The starting design is an antibody Fv set against a DUF4174 domain-containing protein from Vibrio, or possibly one domain of it.

Starting design: VH: EVQLLESGGGLVQPGGSLRLSCAASGFTFEDYSMSWVRQAPGKGLEWVSSIYSFDGNTYYADSVKGRFTISRDNSKNTLYLQMNSLRAEDTAVYYCARLNGESPYMLGYMDVWGQGTTVTVSS VL: QAVLTQPASLSASPGASASLTCTLRSGLNVGDYAIYWYQQKPGSPPQYLLRYTDESFKQQGSGVPSRFSGSKDASANAGILLISGLQSEDEADYYCMIRRDGGTVFGGGTKLTVL

Target: MLGRLLAIAGIVACSHTALAYPAYEHSHSLPHRSVILFAPDQDTKVKEFMNSVLINNCQIDERDIVVMVIAENGYTMPSWLKEEFNLEAVKKIYEIPKGKHTGILIGKDGKEKHRWSGTTDWAFLANFIDQMPMRQQEMQRQSSRCSI

Computed backbone of the complex, before any changes:
């Protein structure tokens, strides 16, 4: 019994050292949630994703979601991302697979909340976010302004 | 209390060398990226070099590239700047600065600065 | 041509507002950069004030009063630091900064005098 517990503790300790990024140290929080699409290049799937952002603009804005695209070929949306961020470290921290389209949702606490590899389902994401405690407090302060 | 203390400045002849040190305390040094910034007498700020904590990559201003080397020793909580082939235009107060960011995506801003150490390059 | 250009000096009265500009050189677009601002008082190292990228990505430095704010003027290709309700302790040198090509670029600085 005791030997199994020590082995479990050892494995957990090793996992923690891979994530020691200081950007969240102390008392800061993000002013928004983030949806990031990682892609091999600025391809048809990136264009479809950006069109879906325009279509779902109200739902996205209402939930304080900022949308980003990071492509392996160096393309970013917004364009200032490549100068402000270490994009290779971001891909490493979130364990983004090369050569694939990966979407992630990051909460206002900076933690990944959800991940997908197919078409971005904004209705699902909106409902998923609405189940979060911080989001429920926000909804108590503001009524929805979006028509369906 | 987060503190940075530079040392190693002094008077040196053109073509000479100096090594600056920056002793860090009050935070987990190895988790932070660091920069050197200089200010010539009566002039503005000039970024010199940065070292990023999570990939170890180093970057240099064109004015110092090939002559200066940034490095760190995490076991001693110390940042270094090796300055070779010094020129009169390298005369300045040299600051070390800690980079901090509000998000894991950001390279950050200079949130803590040392008091500086003076380098004078003169015949 | 300098990457960032700031006016060398600016004067304003106590209680008034000062608008400090940071203009990017031709060929760069202010929309592509976060604009960082630092204050430096005589005999002291610089202190971080704030970053303005856009309204969704802005950040006030710890302890920096809300009368300091950032913006951009796209038609002038410039970042702007606005200081409202000027006080005598606001007399300082102000530097803008951007991150570029893995490195960092400072503007030449503006000396703000509060008369």

Numbering runs sequentially along each chain. Antibody residues are marked VH or VL, and unmarked residues belong to the target.

In CDR-H3, VH Tyr105, VH Met106 and VH Leu107 gather around the target's Phe85. VH Phe54 and VH Asp55 meet Asn86, while CDR-H1 lies against Pro22 and Glu25. The VL loops cover Val66, Ser79, Trp80, Glu83 and Glu84.

All structures and mutation effects here are inferred from computer modelling, not measured. Each candidate is made from, and compared with, the best design so far, called the template.

## Candidate 1

What does VH Asp31Ile/VL Phe57Leu do?

Prediction: The pair is predicted to weaken binding, and the template stays. VH Ile31 rests on Glu25, whereas the aspartate lay against Pro22. VL Leu57 keeps the phenylalanine's partners, Val66 and Trp80, and adds His32 as the pose shifts. An aromatic ring may suit Trp80 better than leucine does, but either mutation could be responsible.

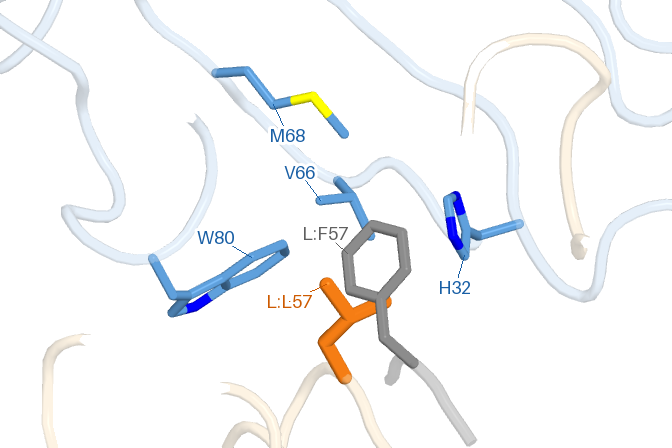
VL Phe57Leu, with the old side chain gray, the new one orange, and target His32, Val66, Met68 and Trp80 blue. Only one of the repeated predictions is pictured each time, with dashes for its possible hydrogen bonds; the text follows the consensus of the predictions, so the two can differ.

## Candidate 2

How does VL Asp101Glu fare?

Prediction: Predicted affinity is about the same, so the template is unchanged. Both residues hydrogen-bond to Glu83 through the backbone, which needs no particular side chain. The aspartate's close approach to the like charge of Glu83 disappears in the shifted pose, without evident benefit.

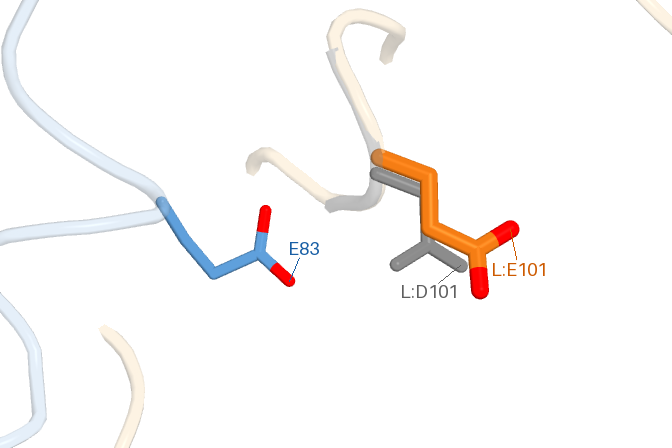
VL Asp101Glu beside target Glu83.

## Candidate 3

What follows from VH Glu102Ser?

Prediction: Predicted affinity falls sharply, and the mutation is dropped. The glutamate only grazes Tyr24, His28 and Leu30, too little to explain such a loss. The serine variant cannot be placed reliably on the target, so its contacts are unknown.

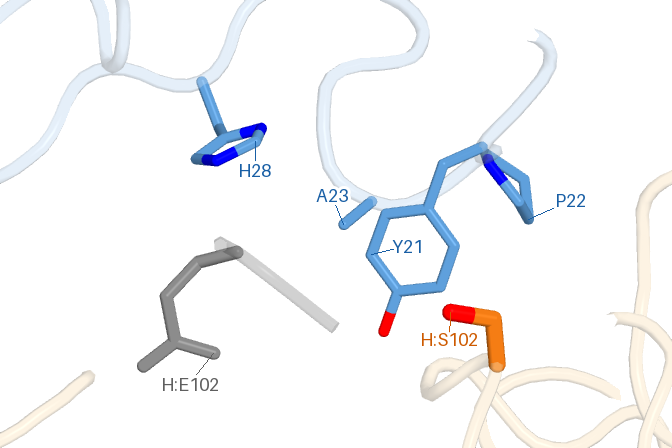
VH Glu102Ser, laid onto the template's pose, near target Tyr21, Pro22, Ala23 and His28.

## Candidate 4

What happens when VH Tyr105Phe removes a hydroxyl?

Prediction: The modelled interface improves, and this becomes the template. The tyrosine lay against Phe85, Val90 and Tyr94. In a shifted pose, phenylalanine meets Tyr21, Phe85, Ala89, Val90 and Ile93 and forms a backbone-to-backbone hydrogen bond with Asn86. VL Phe57 also reaches Phe85. The gain may come from better seating of the ring on this hydrophobic patch, which need not mean the hydroxyl is unwelcome in every setting.

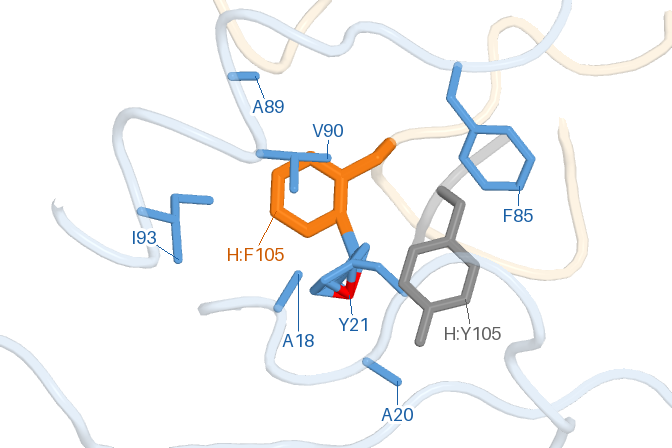
VH Tyr105Phe, with the old binder laid onto the new pose, among target Tyr21, Phe85, Ala89, Val90 and Ile93.

## Candidate 5

What is the effect of VH Ser103Arg/VL Thr53Ala?

Prediction: Predicted affinity rises, and both mutations are carried forward. Where the serine only brushed Tyr24 and Phe85, the longer VH Arg103 hydrogen-bonds to the backbone of His32. VL Ala53 sits against Trp80, as the threonine did.

The pose moves, adding a hydrogen bond from VL Asp54 to Trp80 and another from the VL Gly31 backbone to Ser79. Meanwhile VH Pro104 leaves Tyr24 and VL Phe57 leaves Phe85. Arginine's reach and alanine's small size could each help, and their shares cannot be separated.

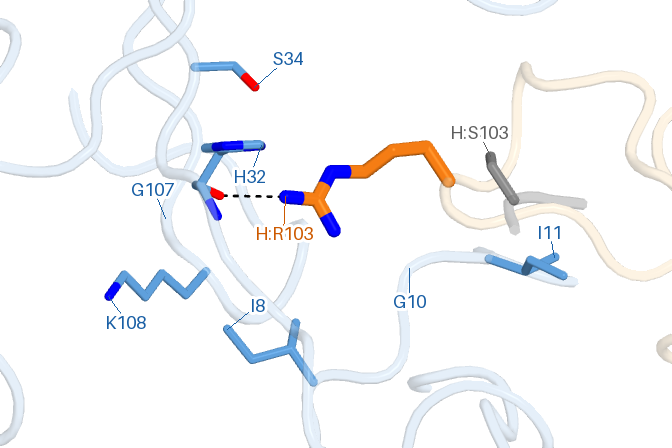
VH Ser103Arg with nearby target residues including His32, Ser34, Gly107 and Lys108.

## Candidate 6

How does the interface respond to VH Pro104Ile?

Prediction: The mutation is predicted to strengthen binding and joins the template. Proline made only glancing contact with Ile93 and Tyr94, while isoleucine settles against Pro22. As the pose adjusts, VH Phe54 trades Asn86 for Ile93. The larger hydrophobic side chain may fill space better, or the loop may benefit from losing proline's backbone constraint.

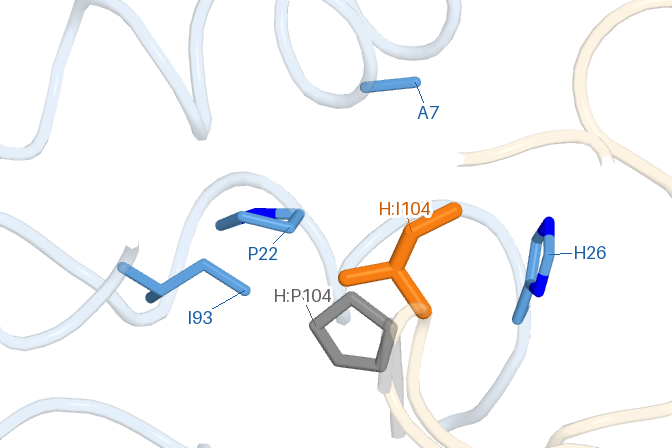
VH Pro104Ile, with the old binder laid onto the new pose, near target Ala7, Pro22, His26 and Ile93.

## Candidate 7

What comes of VH Arg103Gly/VL Gly31Arg?

Prediction: Predicted affinity is lower, and neither mutation is kept. In the template, VH Arg103 lies along Leu30 and hydrogen-bonds to the backbone of Lys108, whereas glycine holds no lasting contact. VL Arg31 merely retains the backbone bond to Ser79.

The altered pose also separates VH Phe54 from Ile93 and VH Ile104 from Pro22, and breaks the bond between VH Asp55 and Asn86. Losing the VH arginine is a plausible cause, though it is not tested alone.

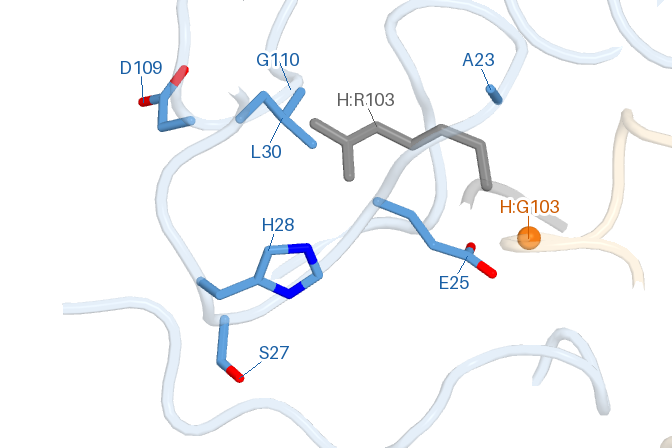
VH Arg103Gly near target residues including His28, Leu30, Asp109 and Gly110.

## Candidate 8

Where does VH Met106Trp leave the design?

Prediction: The modelled interface deteriorates, so methionine stays. Tryptophan preserves the methionine's contact with Phe85 and adds both packing and a hydrogen bond with Glu84. These contacts do not explain the decline. The pose shifts, so perhaps the rigid indole is harder to accommodate than a flexible chain.

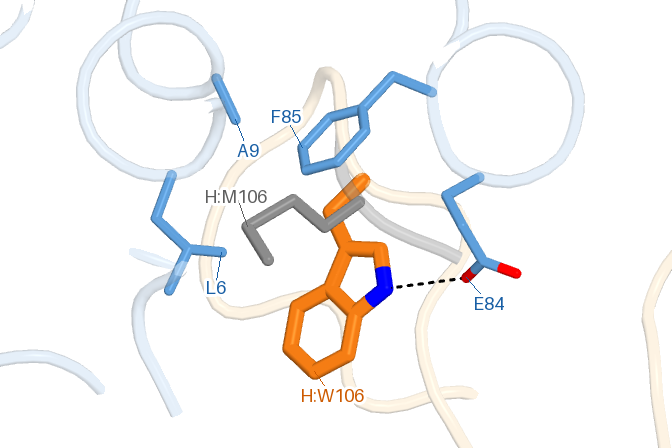
VH Met106Trp with target Leu6, Ala9, Glu84 and Phe85.

## Candidate 9

What does VH Glu102Trp bring?

Prediction: It is predicted to be very harmful and is discarded. The glutamate only skims Ala23 in this template, while tryptophan lies against Leu30 in a changed pose. Since a small polar residue and a large aromatic one both do badly here, glutamate may matter through its charge or its influence on loop shape. Its direct contacts offer no explanation.

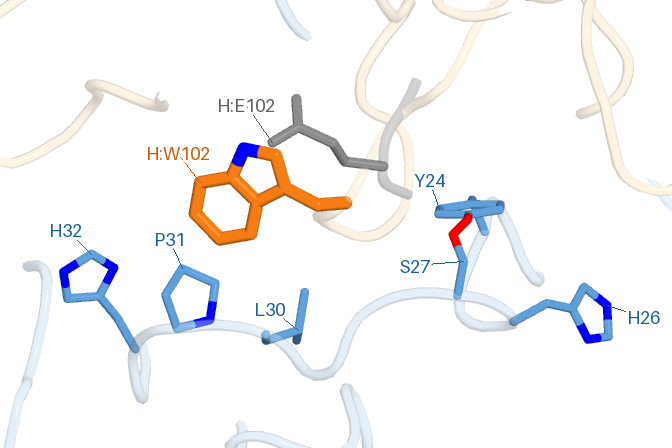
VH Glu102Trp near target residues including Tyr24, His26, Leu30 and His32.

## Candidate 10

How does VH Asp31His compare with the template?

Prediction: It is predicted to be harmless but offers no clear gain, and is not adopted. The aspartate has no persistent target contact in this template, and histidine only just reaches Tyr24. This fits a position at the rim of the interface.

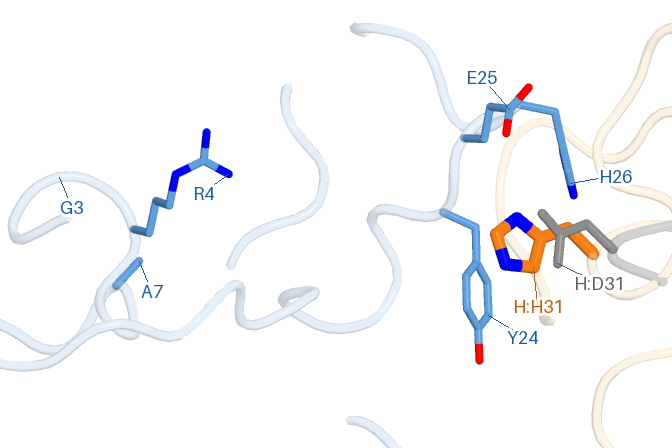
VH Asp31His near target residues including Tyr24, Glu25 and His26.

## Candidate 11

What results from VH Glu30Ser/VH Asn100Asp?

Prediction: Predicted affinity falls, and the template stands. Neither position holds a stable contact with the target, before or after. The pose nevertheless moves, with VH Phe54 exchanging Ile93 for Asn86 and VH Ile104 picking up Tyr24. The effect is presumably indirect, perhaps through the relocated negative charge, and cannot be assigned to one mutation.

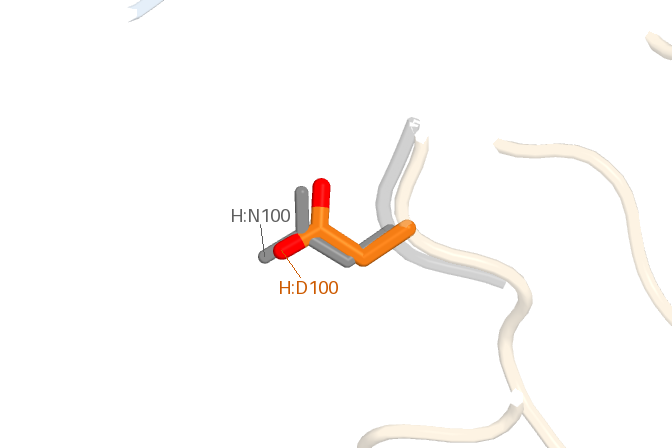
VH Asn100Asp, with the old binder laid onto the new pose and no target residue close enough to draw.

## Candidate 12

How does VH Leu107Ile/VL Tyr33Arg turn out?

Prediction: Predicted affinity is far lower, and both mutations are left behind. VH Ile107 keeps leucine's packing and backbone hydrogen bond with Glu84. VL Arg33 replaces the tyrosine's packing against Glu83 with a salt bridge.

Although that looks favorable locally, the pose shifts. VH Phe54 moves from Ile93 to Asn86, VH Arg103 moves from Leu30 to Phe85, and VH Ile104 loses Pro22. Either isoleucine's branching near the backbone or the missing aromatic ring could disturb the fit.

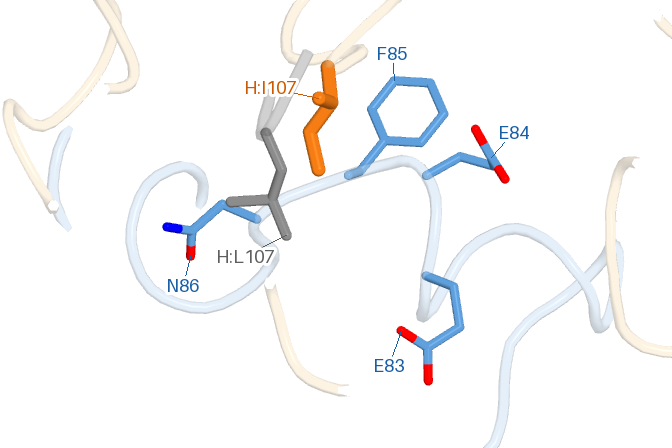
VH Leu107Ile beside target Glu83, Glu84, Phe85 and Asn86.

## Candidate 13

What happens with VH Ser53Arg/VH Phe105Tyr?

Prediction: The pair is predicted to be helpful and gives the new template. VH Tyr105 retains the phenylalanine's contacts with Phe85, Val90, Ile93 and Tyr94, keeps its backbone bond to Asn86, and adds Ala89. VH Arg53, like the serine before it, has no consistent target contact. Elsewhere, VH Glu102 now rests on Leu30.

Tyrosine ranked below phenylalanine in candidate 4. It may suit the remodelled loop better, or the arginine may supply the gain indirectly, and this pair cannot tell the two apart.

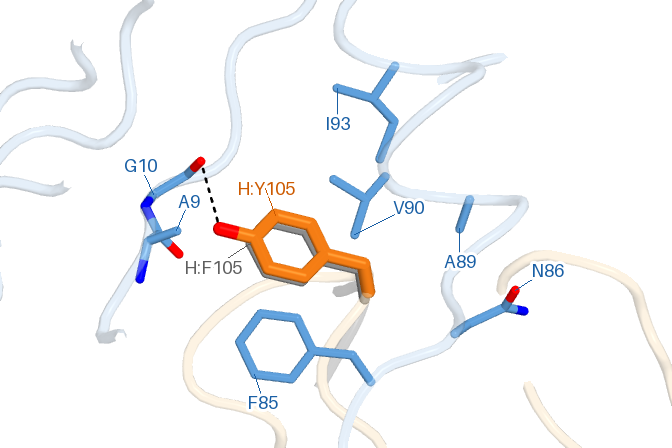
VH Phe105Tyr among target Phe85, Asn86, Ala89, Val90 and Ile93.

## Candidate 14

What is the outcome of VL Ser56Gly?

Prediction: Predicted affinity holds about level, and the template keeps its serine. That residue sits against Val66, whereas glycine only brushes His32 and Val66. The small contact appears to contribute little.

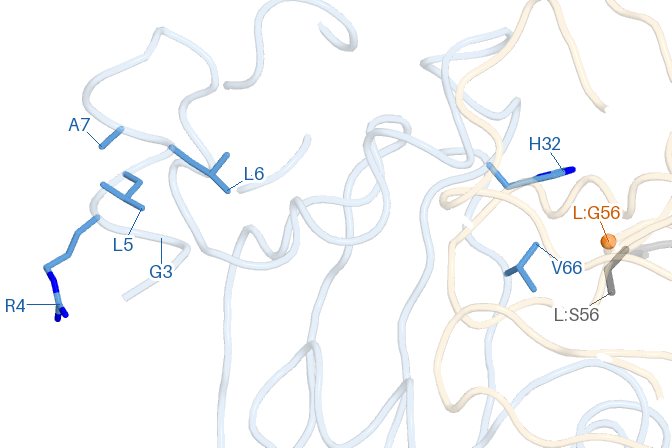
VL Ser56Gly with nearby target residues including His32 and Val66.

## The best design and what the target wants

Candidate 13 is the best design overall, with far higher predicted affinity than the start and a confidently modelled interface. It carries VH Ser53Arg/VH Ser103Arg/VH Pro104Ile/VL Thr53Ala, with VH position 105 back at its starting tyrosine.

Final design: VH: EVQLLESGGGLVQPGGSLRLSCAASGFTFEDYSMSWVRQAPGKGLEWVSSIYRFDGNTYYADSVKGRFTISRDNSKNTLYLQMNSLRAEDTAVYYCARLNGERIYMLGYMDVWGQGTTVTVSS VL: QAVLTQPASLSASPGASASLTCTLRSGLNVGDYAIYWYQQKPGSPPQYLLRYADESFKQQGSGVPSRFSGSKDASANAGILLISGLQSEDEADYYCMIRRDGGTVFGGGTKLTVL

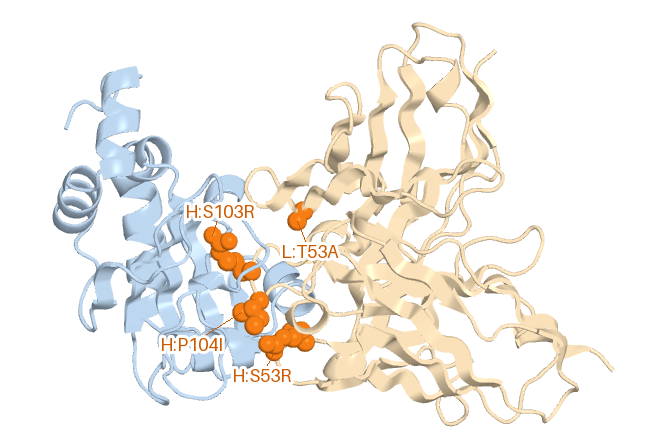
The whole final complex, with the target pale blue, the binder pale orange and side chains that differ from the start as orange spheres.

The predictions favor a binder centered on the target's stretch from Ser79 to Tyr94. An aromatic ring at VH 105 covers Phe85, Ala89, Val90, Ile93 and Tyr94, with phenylalanine and tyrosine each appearing in improved designs. Beside it, the predictions prefer isoleucine to proline at VH 104 and methionine to tryptophan at VH 106. Backbone hydrogen bonds tie VH Tyr105 to Asn86 and VH Leu107 to Glu84, while VH Phe54 adds packing on Ala89, Lys92 and Ile93. They also favor keeping glutamate at VH 102 and, on evidence from paired mutations only, a long hydrogen-bond donor at VH 103, where arginine reaches the backbones of His28 and Lys108.

On the VL side, the favored design surrounds Trp80 with small VL Ala53, hydrogen-bonding VL Asp54 and aromatic VL Phe57. Glu84 takes a hydrogen bond from VL Tyr36 and a salt bridge from VL Arg99, and VL Tyr33 lies against Glu83. VH 31 and VL 56 each tolerate the single substitution tried there.

The predictions argue most strongly against replacing VH Glu102 and against the pair VH Leu107Ile/VL Tyr33Arg. They also discourage adding bulk or charge near Glu83 and Glu84 just to gain a contact, since the candidates that gain a hydrogen bond or salt bridge this way shift the pose and have lower predicted affinity.